# Nanobody mutations against a Desulfomonile tiedjei protein

The target is a putative metal-sulfur cluster biosynthetic enzyme from Desulfomonile tiedjei.

Target sequence: MSRRDELEQVLSQIIDPETGLSIVRMEIIHDLAEHDGKVSLVFRPSSPVCPMAYSLANAIKQKIGSIEWVDSVTINVENFVRADHLQSLLNG

Starting nanobody, numbered sequentially along the chain: QVQLQESGGGLVQAGGSLRLSCAASGSISKINAMGWYRQAPGKEREFVAGIASSGTTNYADSVKGRFTISRDNAKNTVYLQMNSLKPEDTAVYYCAVSLYPIGSELLPIPEMYDYWGQGTQVTVSS

Predicted complex (target, then binder):
Amino acid sequence: MSRRDELEQVLSQIIDPETGLSIVRMEIIHDLAEHDGKVSLVFRPSSPVCPMAYSLANAIKQKIGSIEWVDSVTINVENFVRADHLQSLLNG
Amino acid sequence: QVQLQESGGGLVQAGGSLRLSCAASGSISKINAMGWYRQAPGKEREFVAGIASSGTTNYADSVKGRFTISRDNAKNTVYLQMNSLKPEDTAVYYCAVSLYPIGSELLPIPEMYDYWGQGTQVTVSS
Repeated sequence: MSRRDELEQVLSQIIDPETGLSIVRMEIIHDLAEHDGKVSLVFRPSSPVCPMAYSLANAIKQKIGSIEWVDSVTINVENFVRADHLQSLLNG
Repeated sequence: QVQLQESGGGLVQAGGSLRLSCAASGSISKINAMGWYRQAPGKEREFVAGIASSGTTNYADSVKGRFTISRDNAKNTVYLQMNSLKPEDTAVYYCAVSLYPIGSELLPIPEMYDYWGQGTQVTVSS
């Protein structure tokens, strides 16, 4: 299993409780990339006022960070009114 | 959808104790973090205590040593034991839950919580 496939597998385990769908199928994760254990992605909620943006973005970071070969996770936040605040919480 | 119901509030003399409870209902198999906030008249809502599903806790400095948060995962219920109550503890206390894990350092961040209760009044007379 490639590192990319493993990233997608763990992300598929994050389920929206309202829809029963994984967040991968909600197309809110973009530009997922890995290099030497450094993972980066863009979190782009479908609404700039998404009420779950903080909890979802944090869940994404924690799930990826649980993988043994992951050294770091960088999440850039787009299409969210409080993107800078959320991004600083995730990376601080 | 998750609904939260707080109970255990009331009037108590300074130095006394109260135990708040918050029961979650609805789609509760997915609750991870739970917490308590409070808001006094004319003040902003402030964090009191939070507890992760792992049992890890975080407390506001103003309540450390006096308040204890705990949870019963089988009942999806969070508790706040409040001892040595002071008049400045007077507020409406709100329960909050997150559907996803929250690290202990992020438990004070209100935006991490997805559902909120209606609140229960705690009044501490001098």

All structures and outcomes here are computed predictions, and none has been tested experimentally.

## 1. Glu111 to Tyr

The thing to know about Glu111 to Tyr, in the binder's CDR3 loop, is that it is predicted to weaken the interaction. Glu111 lies against target Tyr54 and forms a salt bridge with target Arg82. The mutant cannot be placed reliably, perhaps because tyrosine lacks that charge. The starting design remains the baseline.

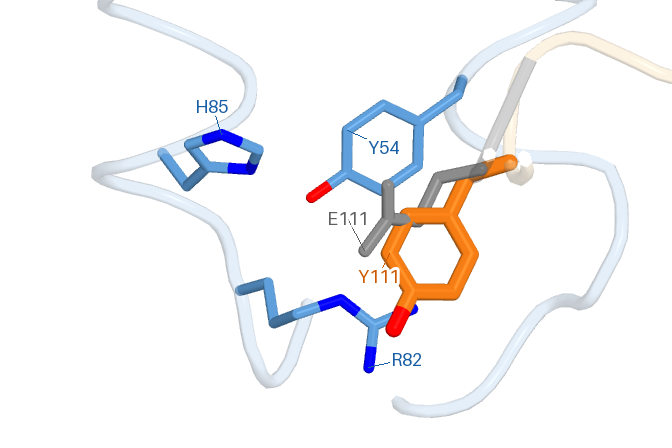
Glu111 to Tyr, with the old side chain gray, the new one orange, and target Tyr54, Arg82 and His85 blue. Here and below, any dashes link polar atoms that lie close in one sampled model; only those that persist from model to model count as bonds in the text.

## 2. Met112 to Phe

Compared with the baseline, the binder carrying Met112 to Phe in CDR3 shows a gain in predicted affinity. Phenylalanine keeps methionine's contacts with target Tyr54 and Asn58 and also reaches Leu89. The ring's added hydrophobic packing seems to outweigh a lost hydrogen bond between binder Tyr115 and target Glu18. Phe112 is carried forward.

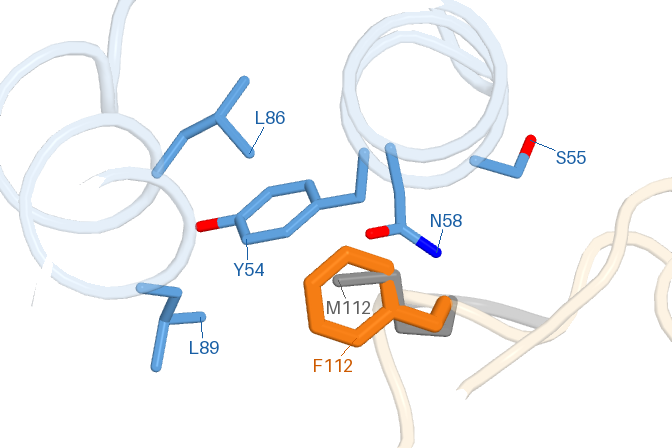
Met112 to Phe beside target Tyr54, Asn58, Leu86 and Leu89.

## 3. Ser53 to Arg, Tyr100 to Phe, Phe112 to Val

Versus the baseline, this triple mutant is predicted to be a far weaker binder. Ser53, in CDR2, has no stable contact to lose. In CDR3, Phe100 lacks the hydroxyl that likely bonds Tyr100 to the backbone of target Ile15, and Val112 offers less surface to target Tyr54, Asn58 and Leu89. No dependable pose emerges, and the three effects cannot be separated.

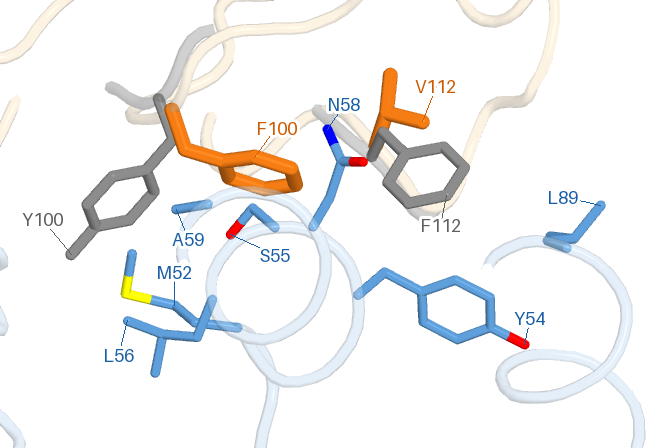
Tyr100 to Phe and Phe112 to Val, overlaid on the baseline pose near target Met52, Tyr54, Leu56 and Leu89.

## 4. Tyr100 to Trp

Introduce Tyr100 to Trp and what you get is a decline in predicted binding. Besides its hydrogen bond, Tyr100 nestles among target Ile14, Met52, Ser55, Leu56 and Ala59. The larger indole may fit this mostly hydrophobic patch poorly from the present loop, though the mutant's placement is too uncertain to tell.

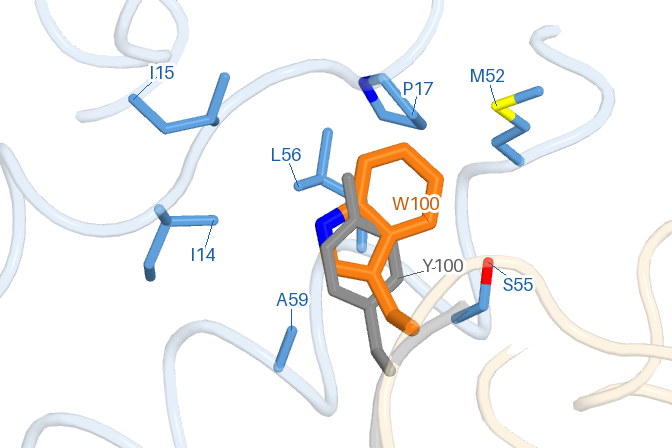
Tyr100 to Trp among target Ile14, Ile15, Met52, Leu56 and Ala59.

## 5. Tyr100 to Val

The main point about Tyr100 to Val is that it greatly weakens the modelled interaction. No trustworthy pose results. Valine is hydrophobic, but it is probably too short to cover the patch beneath the tyrosine ring, and its side chain cannot hydrogen-bond.

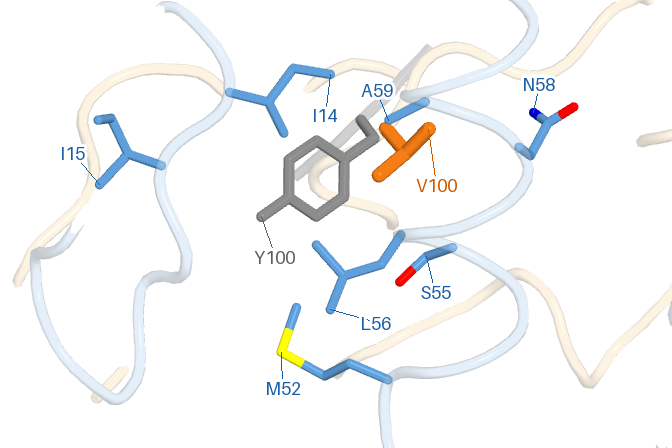
Tyr100 to Val, overlaid on the baseline pose near target Ile14, Met52, Leu56 and Ala59.

## 6. Tyr100 to Phe, Pro101 to Asp, Glu111 to Lys

Relative to the baseline, the binder with these CDR3 mutations shows a large loss of predicted affinity. Its position is unresolved, and any of the three could be responsible. Phe100 drops the hydroxyl, replacing Pro101 may loosen a backbone that hydrogen-bonds to target Asn58, and Lys111 would face the like charge of target Arg82.

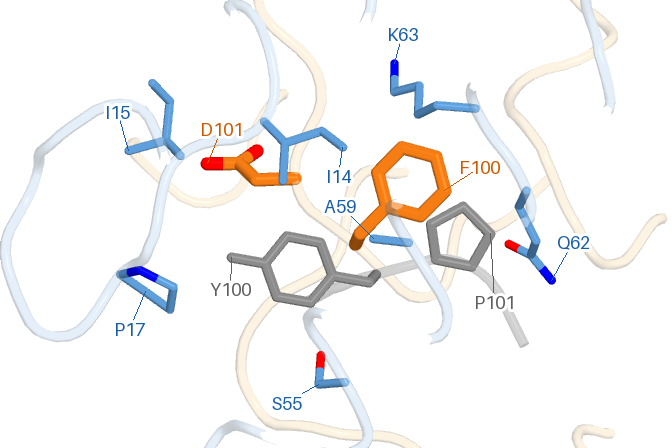
Tyr100 to Phe and Pro101 to Asp with target Ile14, Ile15, Ala59 and Gln62.

## 7. Ser98 to Thr

Against the baseline, the Ser98 to Thr mutant is predicted to be the stronger binder. At this CDR3 position both residues only graze target Ser55, so the contacts do not explain the gain. Threonine's branched side chain might steady the loop. Thr98 joins the baseline.

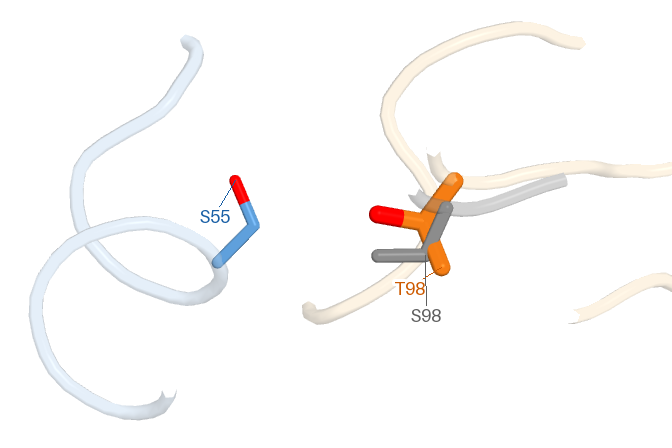
Ser98 to Thr next to target Ser55.

## 8. Asp114 to Val

Change Asp114 to Val in CDR3 and the result is a large improvement in predicted binding. Valine gives up a hydrogen bond to target Ser55 but stays against target Met52, a nonpolar neighbor that plausibly suits it better than it suits a carboxylate.

The pose also shifts. Binder Leu106 now meets target Leu89, while binder Tyr100 leaves target Met52, Ser55 and Leu56 and rests on Ala59 and Lys63. Val114 is kept.

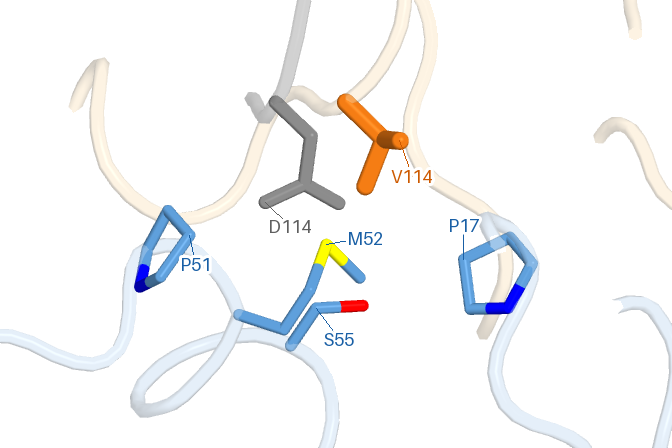
Asp114 to Val near target Pro17, Pro51, Met52 and Ser55.

## 9. Glu111 to Val, Phe112 to Asp, Tyr115 to Asn

What matters about these mutations is that together they sharply weaken the predicted interaction. The mutant finds no convincing pose. Val111 cannot form the salt bridge to target Arg82, and Asp112 puts a charge where a ring lay against target Tyr54 and Leu89. Either seems costlier than losing Tyr115, which only brushes target Pro17.

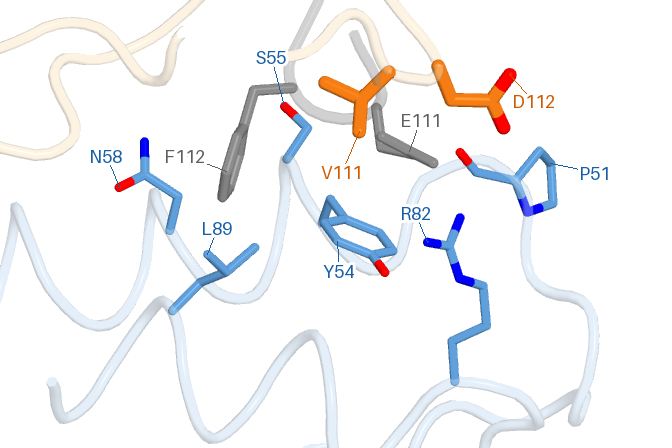
Glu111 to Val and Phe112 to Asp, overlaid on the baseline pose near target Tyr54, Asn58, Arg82 and Leu89.

## 10. Ile109 to Val

Compared with the baseline, the binder carrying Ile109 to Val shows essentially no change in predicted affinity. Both CDR3 side chains touch target Leu89, so isoleucine's extra carbon appears dispensable. The baseline retains Ile109.

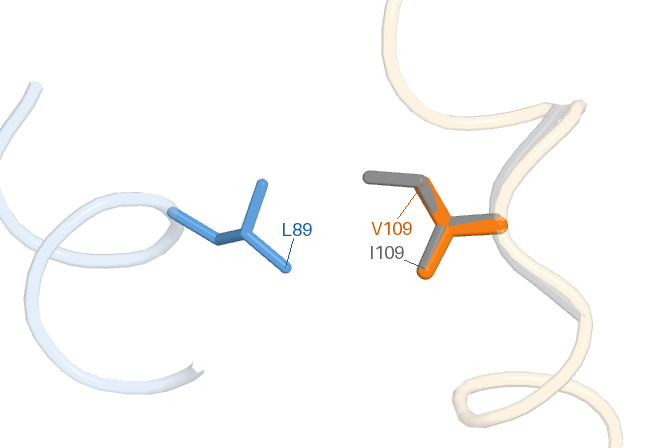
Ile109 to Val beside target Leu89.

## 11. Gly103 to Asp

Versus the baseline, the Gly103 to Asp mutant is expected to bind far more weakly. Gly103, in CDR3, makes no lasting contact, and aspartate only skims target Gln62. The binder shifts, gaining contacts with target Ile15, Pro17 and Met52 but losing the Pro101 bond to target Asn58 and the Leu106 contact with target Leu89. This version of the loop may accommodate the charge poorly.

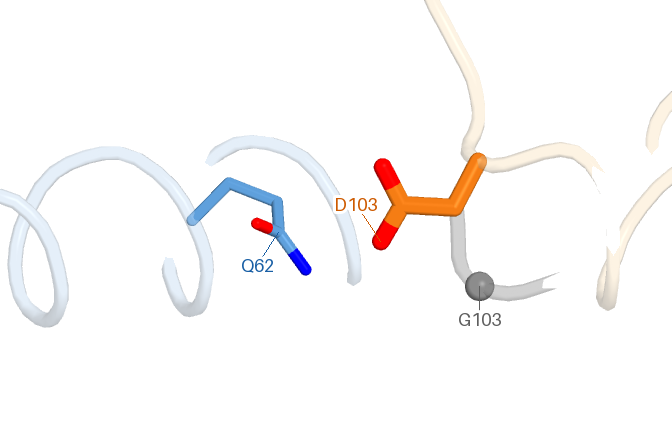
Gly103 to Asp next to target Gln62.

## 12. Lys30 to Ser, Tyr100 to Trp, Gly103 to Asp

Introduce these three mutations and you get a steep decline in predicted binding. Ser30 in CDR1 newly touches target Pro17, Trp100 spreads over the target patch around Ile14, Met52 and Leu56, and Asp103 hydrogen-bonds to target Gln62. The pose shifts and binder Leu106 leaves target Leu89, but with so much gained, the contacts do not readily explain the decline.

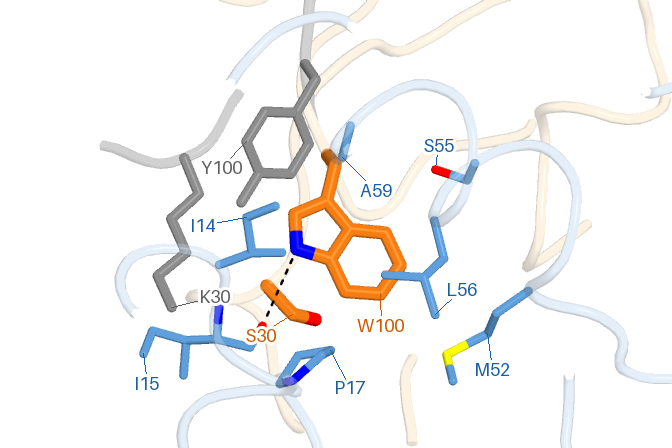
Tyr100 to Trp and Lys30 to Ser with target Ile14, Pro17, Met52 and Leu56.

## 13. Tyr100 to Trp, Phe112 to Asp, Tyr115 to Gly

The thing to know about this combination is that it greatly weakens the computed interaction. The mutant cannot be positioned with confidence. As in mutant 9, Asp112 removes the ring that meets target Tyr54 and Leu89. That is a plausible cause, although Trp100 or a more flexible Gly115 could contribute.

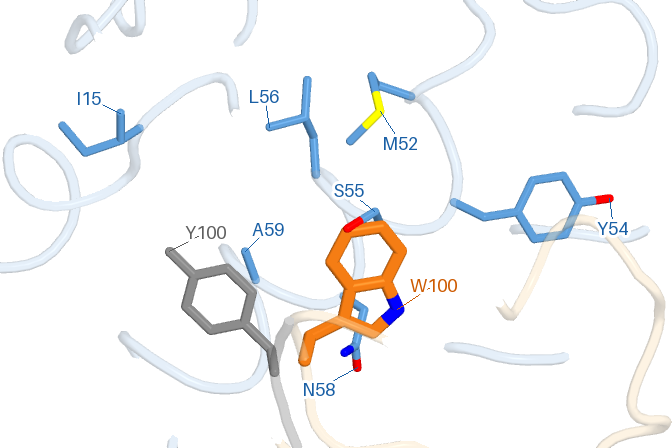
Tyr100 to Trp, overlaid on the baseline pose near target Ile15, Met52, Leu56 and Ala59.

## 14. Tyr100 to Trp

Relative to the current baseline, the binder with Tyr100 to Trp alone shows a large loss of predicted affinity. Tyrosine touches target Ala59 and Lys63, whereas tryptophan covers Ile14, Pro17, Met52, Ser55, Leu56 and Ala59. The binder again shifts and its Leu106 loses target Leu89, suggesting that seating the indole costs this loop its fit elsewhere.

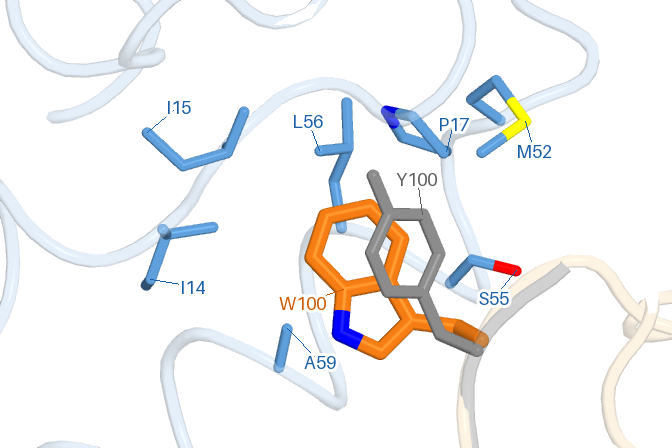
Tyr100 to Trp near target Ile14, Pro17, Met52 and Leu56, with the baseline overlaid on the mutant's pose.

## 15. Glu111 to Ile

Against the baseline, the Glu111 to Ile mutant is modelled as much the weaker binder. It adopts a different pose, with residue 111 on target Ile14 and Ala59 instead of Tyr54 and Arg82. Together with mutant 1, this suggests that the salt bridge helps orient the binder.

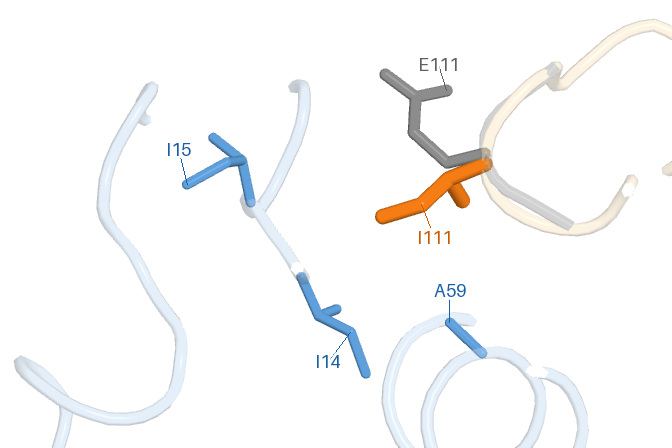
Glu111 to Ile near target Ile14, Ile15 and Ala59, with the baseline overlaid on the mutant's pose.

## 16. Tyr100 to Trp, Gly103 to Asp, Ser104 to Pro

Make these three CDR3 mutations and the result is an improvement in predicted binding. Trp100 covers target Ile14, Met52, Ser55, Leu56 and Ala59, while Asp103 forms a salt bridge with target Lys61 and a hydrogen bond with Gln62. Binder Phe112 gains a backbone hydrogen bond to target Ser55, and binder Leu106 stays on target Leu89.

Like the serine it replaces, Pro104 has no persistent target contact. It may shape the loop so that Trp100 and Asp103, each unfavorable alone, fit without displacing the binder. This remains an inference, since Pro104 is not tested alone and mutant 12 also differs at position 30. All three mutations are carried forward.

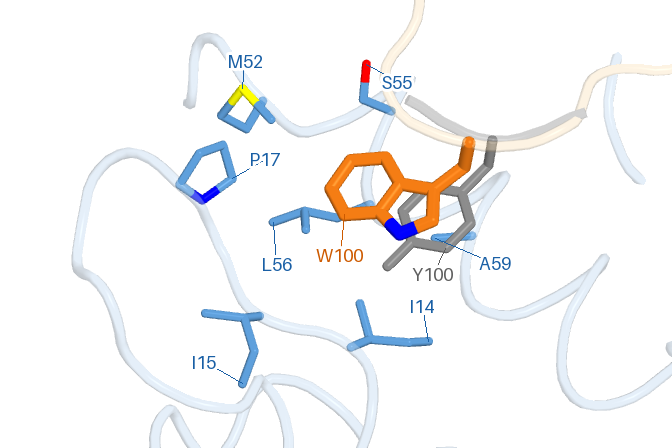
Tyr100 to Trp among target Ile14, Met52, Ser55, Leu56 and Ala59.

## 17. Leu99 to Phe, Pro101 to Gln, Glu111 to Ile

The main point about this mutant is that its predicted interaction is far weaker. No reliable pose is found. Ile111 removes the charge that pairs with target Arg82, as in mutant 15. Phe99 may also crowd target Pro17, and Gln101 may relax the backbone that bonds to target Asn58.

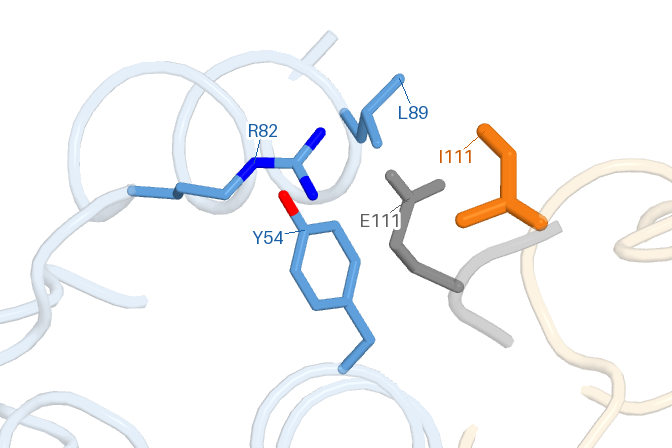
Glu111 to Ile, overlaid on the baseline pose near target Tyr54, Arg82 and Leu89.

## The resulting design and the target's preferences

Mutant 16 is the best design overall and is predicted to bind far better than the starting nanobody. It carries Ser98 to Thr, Tyr100 to Trp, Gly103 to Asp, Ser104 to Pro, Met112 to Phe and Asp114 to Val.

Final sequence: QVQLQESGGGLVQAGGSLRLSCAASGSISKINAMGWYRQAPGKEREFVAGIASSGTTNYADSVKGRFTISRDNAKNTVYLQMNSLKPEDTAVYYCAVTLWPIDPELLPIPEFYVYWGQGTQVTVSS

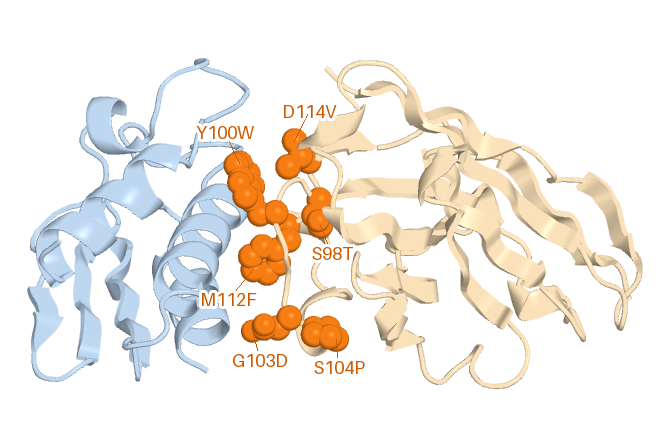
The whole final complex, with the target pale blue, the binder pale orange and the mutated side chains as orange spheres.

The predictions favor a largely hydrophobic CDR3 interface supported by matched charges. They prefer phenylalanine at binder position 112 against target Tyr54 and Leu89, and valine over aspartate at 114 against target Met52. Aliphatic residues at binder positions 106 and 109 cover target Leu89, with isoleucine and valine about equal at 109. Binder Leu99 rests on target Pro17, the Pro101 backbone bonds to target Asn58, and Glu111 pairs with target Arg82. Threonine is favored over serine at 98, though it scarcely meets the target.

Binder position 100 appears to need a large aromatic residue, but Trp100 and Asp103 are favored only when combined with Pro104. The predictions argue against adding either alone, shrinking residue 100 or removing the negative charge at 111. Small or charged residues at 112 also look unfavorable, though they appear only alongside other mutations.